Biochemist: The target is a minor tail protein from an unclassified Fromanvirus, possibly just one domain of it.

Target sequence: MRLRGIPPAGPALSYVGRPEGKFHGTAKPLVSSLSDPRLRGTNLLQNADFSDISYWQLPFPDKQVYDFTEGRRSPGSIKIGPAASDNLWFGGQIVPATPGEELYLSVWAKHSGIGIYAGISLAIALFADAEGAQFIDTPTLTNLPAVDQPIDWTQITARYVVGPNVHGVAFVPALFAISGTAWFDEAWMSRVSYPNPTKLK

Starting minibinder: MTLFEVLFAYGEKLRAKGFQFLGPWLRKGDTIFVFRNPDTGTSIQLISQGEDKYVIAEFDKDDNELRRVPYTAEEVVNL

Structure prediction before any mutation:
Amino acid sequence: MRLRGIPPAGPALSYVGRPEGKFHGTAKPLVSSLSDPRLRGTNLLQNADFSDISYWQLPFPDKQVYDFTEGRRSPGSIKIGPAASDNLWFGGQIVPATPGEELYLSVWAKHSGIGIYAGISLAIALFADAEGAQFIDTPTLTNLPAVDQPIDWTQITARYVVGPNVHGVAFVPALFAISGTAWFDEAWMSRVSYPNPTKLK
Amino acid sequence: MTLFEVLFAYGEKLRAKGFQFLGPWLRKGDTIFVFRNPDTGTSIQLISQGEDKYVIAEFDKDDNELRRVPYTAEEVVNL
Repeated sequence: MRLRGIPPAGPALSYVGRPEGKFHGTAKPLVSSLSDPRLRGTNLLQNADFSDISYWQLPFPDKQVYDFTEGRRSPGSIKIGPAASDNLWFGGQIVPATPGEELYLSVWAKHSGIGIYAGISLAIALFADAEGAQFIDTPTLTNLPAVDQPIDWTQITARYVVGPNVHGVAFVPALFAISGTAWFDEAWMSRVSYPNPTKLK
Repeated sequence: MTLFEVLFAYGEKLRAKGFQFLGPWLRKGDTIFVFRNPDTGTSIQLISQGEDKYVIAEFDKDDNELRRVPYTAEEVVNL
């Protein structure tokens, strides 16, 4: 089995830790009338707590394993490392999408210190079809720039408005570093649904 | 030279000039290393196109592209 449509690297921008974006798919903070977009929908991801070995594609098996001893709130996470100057991404869950809909993405990550020319990223793979056969691009939506000291579980979030001609997407976390180890837990992707604006609190 | 060796060598020169590394970004098959000077608002992208092909793009504070120059890895590390 091979992961569809996740090529080697390409660019994207978001609001967090970056210049103000001129790029498609710019992450946008939810306004105060929405408290937590994760409460507005169902998680589209299977095995999002990494509690078993199913559903996720781990293309770098010598560097990527399930770690059933580590987790943000309960045991079970994806451990990536020791890093080696590759973009060590994982994913492989194709989800149907509709142009114009807004998606909320979230993952928690921690690391052991990964250097300063490194990052923990969350990207979205884009497909022209719902089955993931016709790859378009894999833009990075947000990036937690690394520091060369351990960090504890930190949430990485993004929103993405599905572009024209996009009918399938995949959730793609990654570690880019030459050293150190990262853990990922509590993956989340949902469709954001706004209530009638006159009824928002 | 590996992608990391190029990034480290060039990144150290930019850090000495006040640039902050904003992490790697994926787009259209390229890896883009974004650097921004928070004091001037200018930014630089080191774009790896694979193999020995790099591009350095420079931007002003309003995100207008000022120049875009292709390089080999050896040329980048010697800038």

Structural biologist: Every structure and binding outcome here comes from computation, not measurement.

Biochemist: Is the E12I variant worth pursuing for binding?

Structural biologist: No, it is predicted to bind far worse. Glu12, in the binder's first helix, rests against target Tyr117 and hydrogen-bonds to it through both side chain and backbone. Isoleucine has no polar side-chain group, which may explain the loss, though the variant cannot be placed reliably.

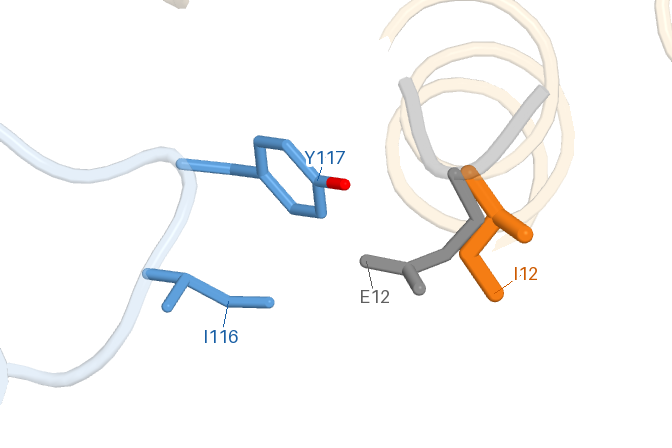
E12I beside target Ile116 and Tyr117, with the old side chain gray, the new one orange and target residues blue. Throughout, dashed lines are the polar contacts of just the one model drawn; a bond that most other predictions lack is treated as absent in the text.

Biochemist: Which direction does binding move with K28I?

Structural biologist: Downward, in the prediction. The backbone of Lys28, in a binder loop, hydrogen-bonds to target Asp137. Isoleucine keeps no lasting contact, and the binder moves, taking its Trp25 off target Thr142. A β-branched side chain may suit this loop poorly.

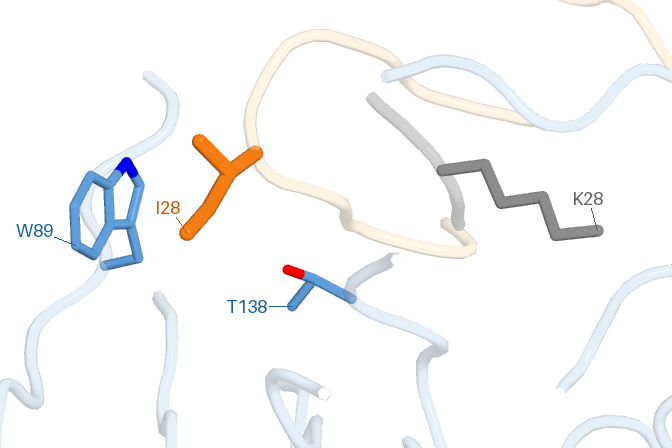
K28I near target Trp89 and Thr138, with the old binder laid onto the new pose.

Biochemist: Is binding gained or reduced with L7W?

Structural biologist: Greatly reduced, by the model's account. Leu7, in the binder's first helix, nestles against target Tyr117 and Phe176. Tryptophan yields no dependable pose; its indole is probably too large for the space beside those rings.

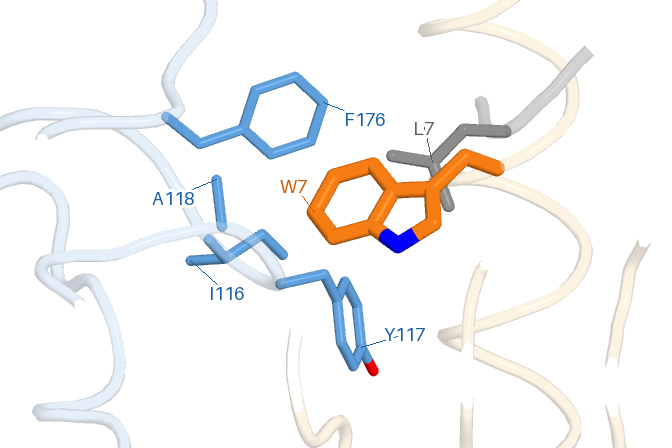
L7W with target Ile116, Tyr117, Ala118 and Phe176.

Biochemist: Which direction does the affinity for the target move with E12D?

Structural biologist: Upward, as predicted, so this becomes the running best. Aspartate retains glutamate's hydrogen bonds and packing with target Tyr117, while the binder resettles and its Arg27 leaves target Gly10 and Pro11. The shorter side chain may hold the carboxylate with less flexibility to lose, but the contacts alone don't explain the gain.

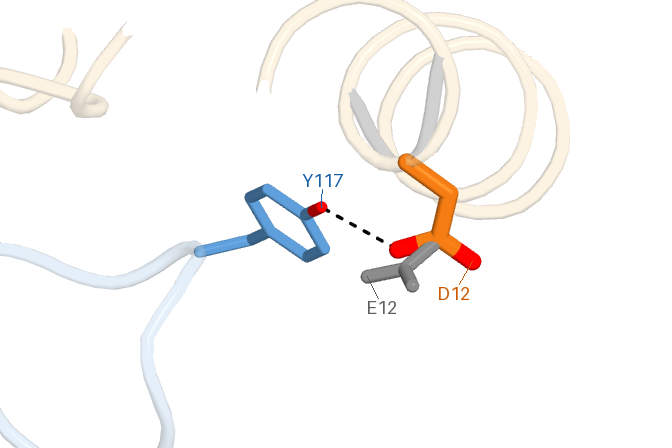
E12D beside target Tyr117, with the old binder laid onto the new pose.

Biochemist: On that background, is F35S worth pursuing?

Structural biologist: No, its computed binding is weaker. Phe35, on the binder's second strand, only grazes target Tyr117, and serine makes no persistent contact. The binder repositions, losing a backbone hydrogen bond between its Leu26 and target Thr140. The ring may therefore help support the binding face.

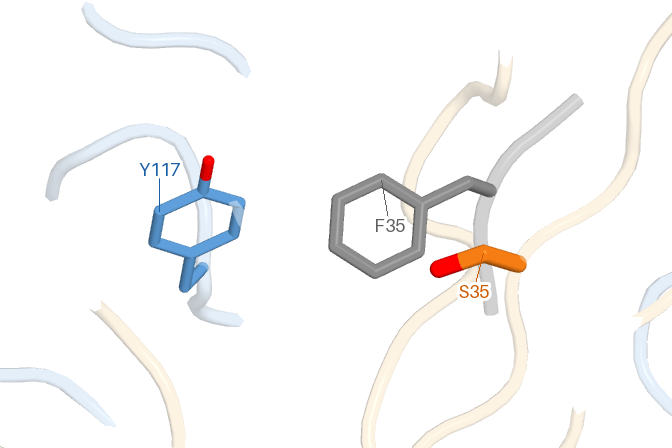
F35S beside target Tyr117.

Biochemist: Which way does binding go with L22I?

Structural biologist: Predicted binding goes down. Leu22, on the binder's first strand, lies against target Pro145, whereas isoleucine just brushes Pro145 and Asn143. Branching nearer the backbone seems to loosen that fit, and closer contact between binder Phe35 and target Tyr117 doesn't compensate.

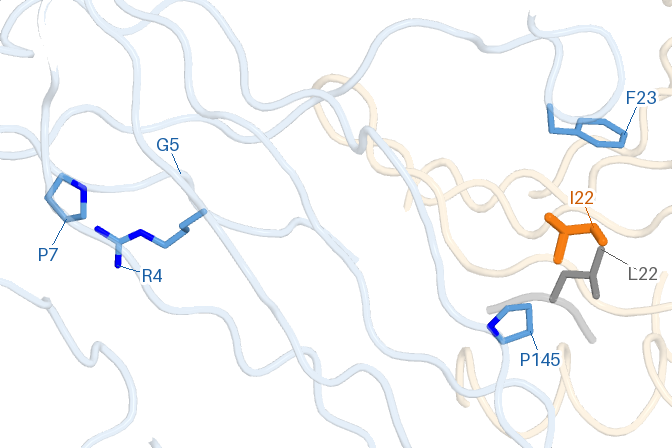
L22I with target Pro7, Phe23 and Pro145.

Biochemist: Do we gain or lose binding with V34H?

Structural biologist: We lose some, in the model. Val34, on the binder's second strand, has no regular target partner, and histidine only skims target Pro19 and Gly21. As the binder moves, its Arg15 and Phe35 settle against target Tyr117, but its Leu7 and Asp12 lose packing with target Phe176 and Tyr117, respectively. That trade may be the cost.

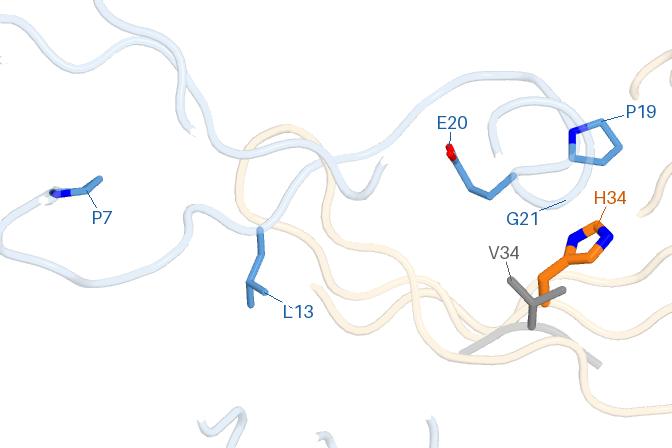
V34H with target Pro19, Glu20 and Gly21.

Biochemist: Where does the affinity move with F8L?

Structural biologist: Nowhere much; predicted affinity stays put, and we keep the running best. Phe8, in the binder's first helix, touches target Tyr117 and Ile178. Leucine retains only Tyr117, suggesting that a smaller hydrophobic side chain suffices.

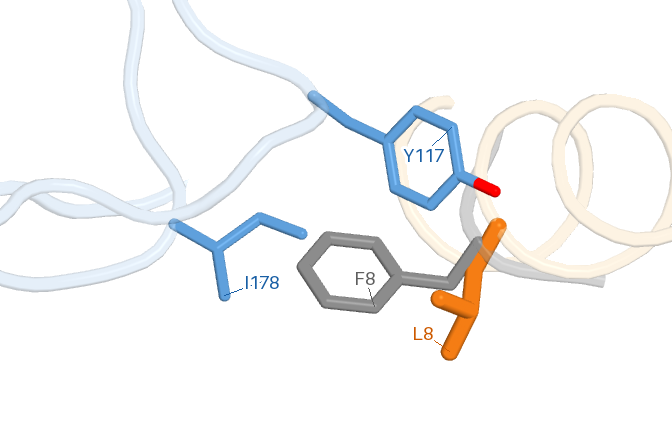
F8L with target Tyr117 and Ile178.

Biochemist: Is a variant combining D12W, I32L and P38K worth pursuing?

Structural biologist: No, it is expected to bind far worse, and no trustworthy complex emerges. Binder Ile32, on the second strand, and Pro38, in a loop, have no stable target contacts in the running best, while Asp12 hydrogen-bonds to target Tyr117. Losing that carboxylate is the likeliest cause, given E12I, but the changes aren't separated.

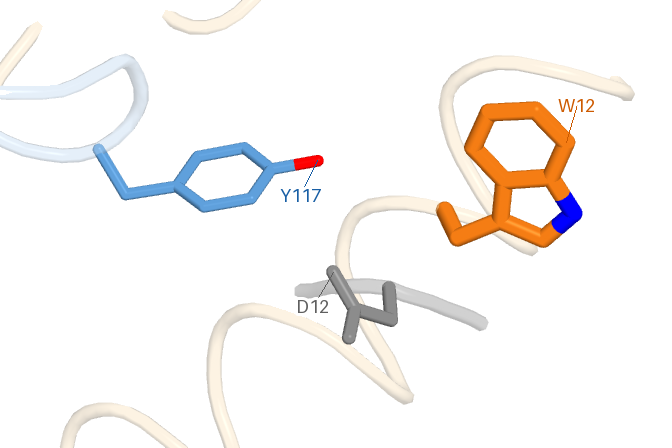
D12W beside target Tyr117.

Biochemist: In which direction does K28A take binding?

Structural biologist: Downward, computationally. Alanine keeps the loop's backbone hydrogen bond to target Asp137. The binder shifts, its Arg15 swapping target Ile116 for Tyr117, while its Phe8 gains Ile116 and its Phe35 gains Tyr117. Those contacts don't explain the decline, but keeping the backbone bond evidently isn't enough.

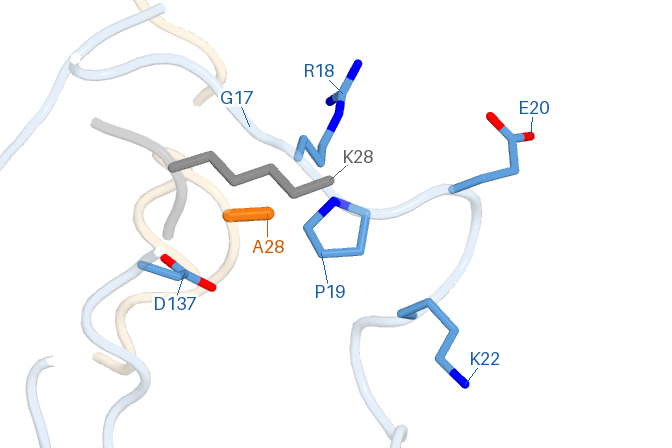
K28A with target Arg18, Glu20 and Asp137.

Biochemist: Is binding gained or reduced with F21W, L22K and Q45E together?

Structural biologist: Neither; predicted binding is about the same, so they aren't kept. On the binder's first strand, tryptophan preserves Phe21's contacts with target Tyr117 and Ala118, adds Pro145 and hydrogen-bonds to Ala118's backbone. Lys22 trades leucine's Pro145 contact for a backbone hydrogen bond to target Asn143. On the third strand, Glu45 forms a salt bridge with target Arg18, where glutamine had no partner. The cost of desolvating polar groups might offset these additions.

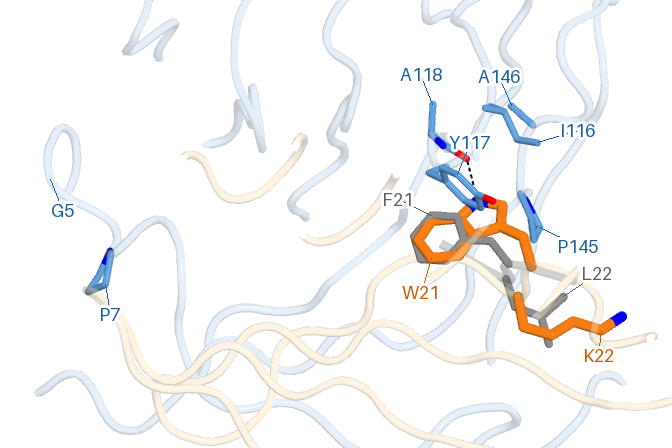
F21W and L22K with target Tyr117, Ala118 and Pro145.

Biochemist: Which direction does the affinity move with P24R?

Structural biologist: Upward in the prediction, making this the running best. Pro24, on the binder's first strand, contacts target Phe176 and makes a backbone hydrogen bond to Asn143. Arginine keeps both and adds hydrogen bonds to target Asn87, Ser121 and the backbone of Asp86. Its long side chain apparently reaches polar partners that proline cannot. Meanwhile, binder Leu3 gains target Asp86, and binder Trp25 leaves target Leu141 and Thr142.

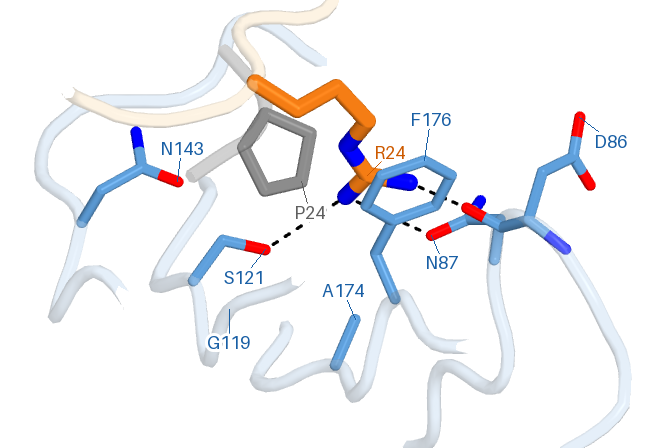
P24R with target Asp86, Asn87, Ser121, Asn143 and Phe176.

Biochemist: Is W25F worth adding to that?

Structural biologist: Not for binding, which is modelled as essentially unchanged. Trp25, on the same strand, sits against target Pro19, Thr140 and Asn143. Phenylalanine exchanges Pro19 for target Phe23 and keeps the others, so either aromatic side chain seems adequate.

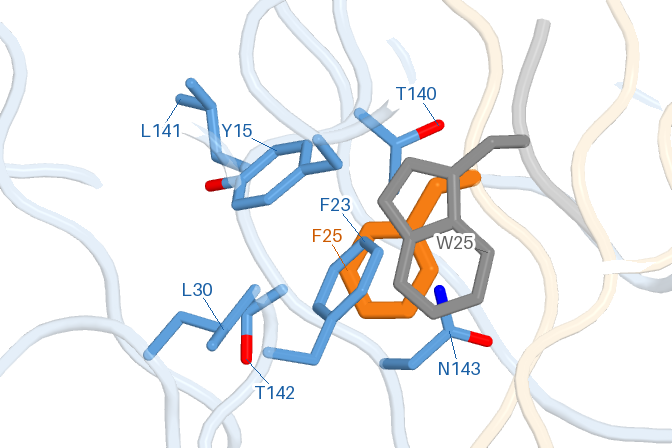
W25F with target Phe23, Thr140 and Asn143.

Biochemist: Which way does binding move with F4Y, L22R and R27L together?

Structural biologist: Predicted binding rises, and the running best takes all three. In the binder's first helix, Tyr4 keeps phenylalanine's contacts with target Ser85, Ala177 and Ile178, but not Asp86. Arg22, like the leucine it replaces, only grazes target Asn143 and Pro145. In the loop, Arg27 lies against target Glu20, whereas leucine meets target Ile6 and Phe23.

Elsewhere, binder Phe8 and Phe21 gain target Ile116 and Pro145, respectively, while binder Asp12 loses its Tyr117 packing and Leu3 and Arg24 release target Asp86. The loop's new hydrophobic contact is a plausible contributor, but no single change can be credited.

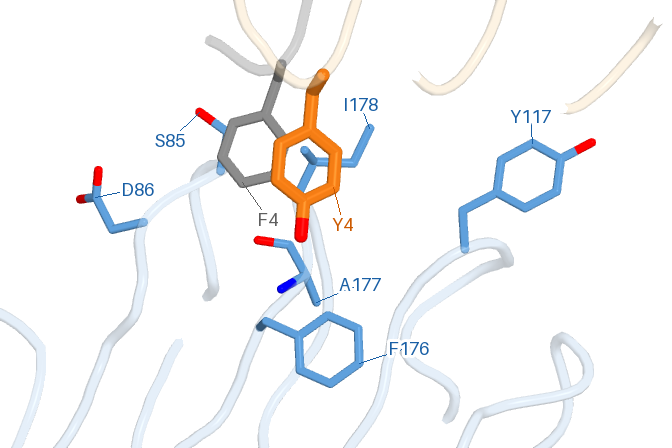
F4Y with target Ser85, Asp86, Ala177 and Ile178.

Biochemist: Is binding gained or reduced with I56V?

Structural biologist: Neither, as computed, so isoleucine stays. Neither residue engages the target from this spot on the binder's fourth strand, and removing a methyl group seems to matter little, despite some movement of the binder.

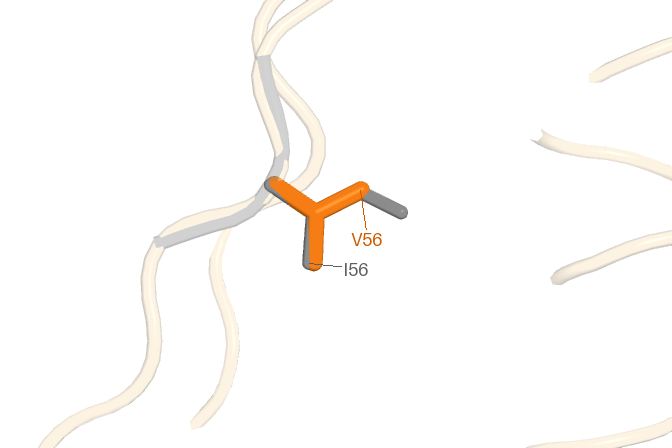
I56V, with the old binder laid onto the new pose and no target residue close enough to draw.

Biochemist: What is the direction for affinity with G11R?

Structural biologist: Steeply downward, in the prediction. Gly11, in the binder's first helix, makes a backbone hydrogen bond to target Tyr117. With arginine, the model finds no convincing arrangement. Glycine probably permits a close approach that a long side chain obstructs.

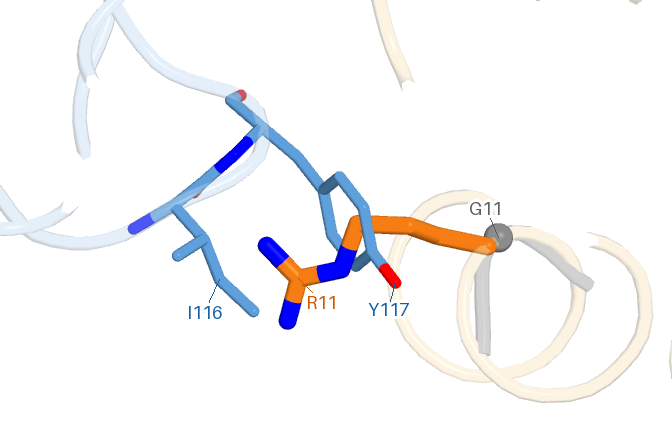
G11R beside target Ile116 and Tyr117, with the variant laid onto the earlier design's pose.

Biochemist: Is the K28W variant worth pursuing?

Structural biologist: Not for binding; the prediction is about level, so lysine stays. Tryptophan preserves the backbone hydrogen bond to target Asp137, suggesting that positive charge is dispensable here. Isoleucine and alanine fared worse, so larger side chains without β-branching may suit the loop, although those comparisons involve earlier designs.

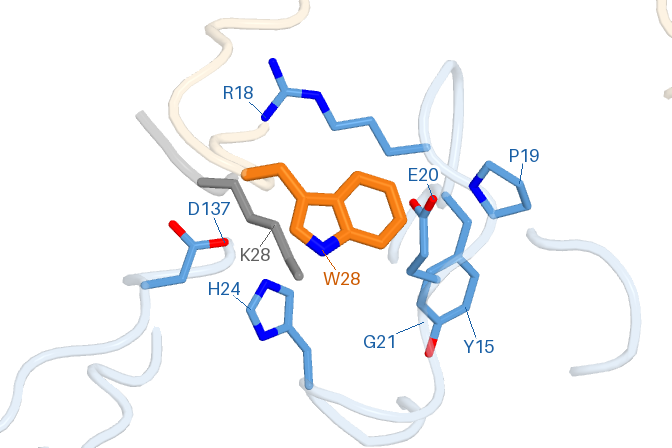
K28W with target Arg18, Pro19 and Asp137.

Biochemist: Which design comes out best overall?

Structural biologist: The one carrying F4Y, E12D, L22R, P24R and R27L. Its modelled interface is confident, and it is predicted to bind far better than the start.

Final sequence: MTLYEVLFAYGDKLRAKGFQFRGRWLLKGDTIFVFRNPDTGTSIQLISQGEDKYVIAEFDKDDNELRRVPYTAEEVVNL

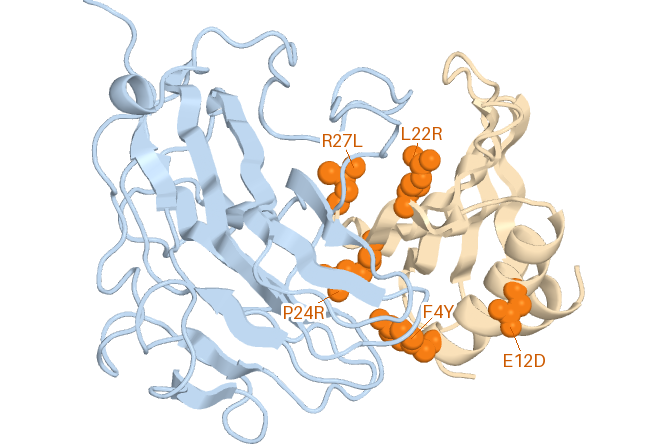
The final complex, with the target pale blue, the binder pale orange and side chains that differ from the start as orange spheres.

Biochemist: What does this target want from a binder?

Structural biologist: The predictions favor a close fit around target Tyr117. Binder Gly11 and Asp12 hydrogen-bond to it, and Leu7, Phe8, Phe21 and Phe35 supply hydrophobic contact. That argues for glycine at 11, a short carboxylate at 12, a moderately sized aliphatic residue at 7 and a ring at 35, with some latitude at 8. Nearby, the binder's aromatic residue at 4 covers target Ser85, Ala177 and Ile178.

Along the binder's first strand and the following loop, they favor arginine at 24, reaching target Asn87 and Ser121 beside Phe176, and an aromatic residue at 25. Backbone hydrogen bonds tie binder positions 24, 26 and 28 to target Asn143, Thr140 and Asp137, respectively. Leucine at 27 fits against target Ile6 and Phe23, though its individual benefit is unresolved.

The largest predicted losses warn against bulk at binder positions 7 and 11 and hydrophobic replacements at 12. Smaller losses argue against isoleucine at 22, isoleucine or alanine at 28, histidine at 34 and serine at 35.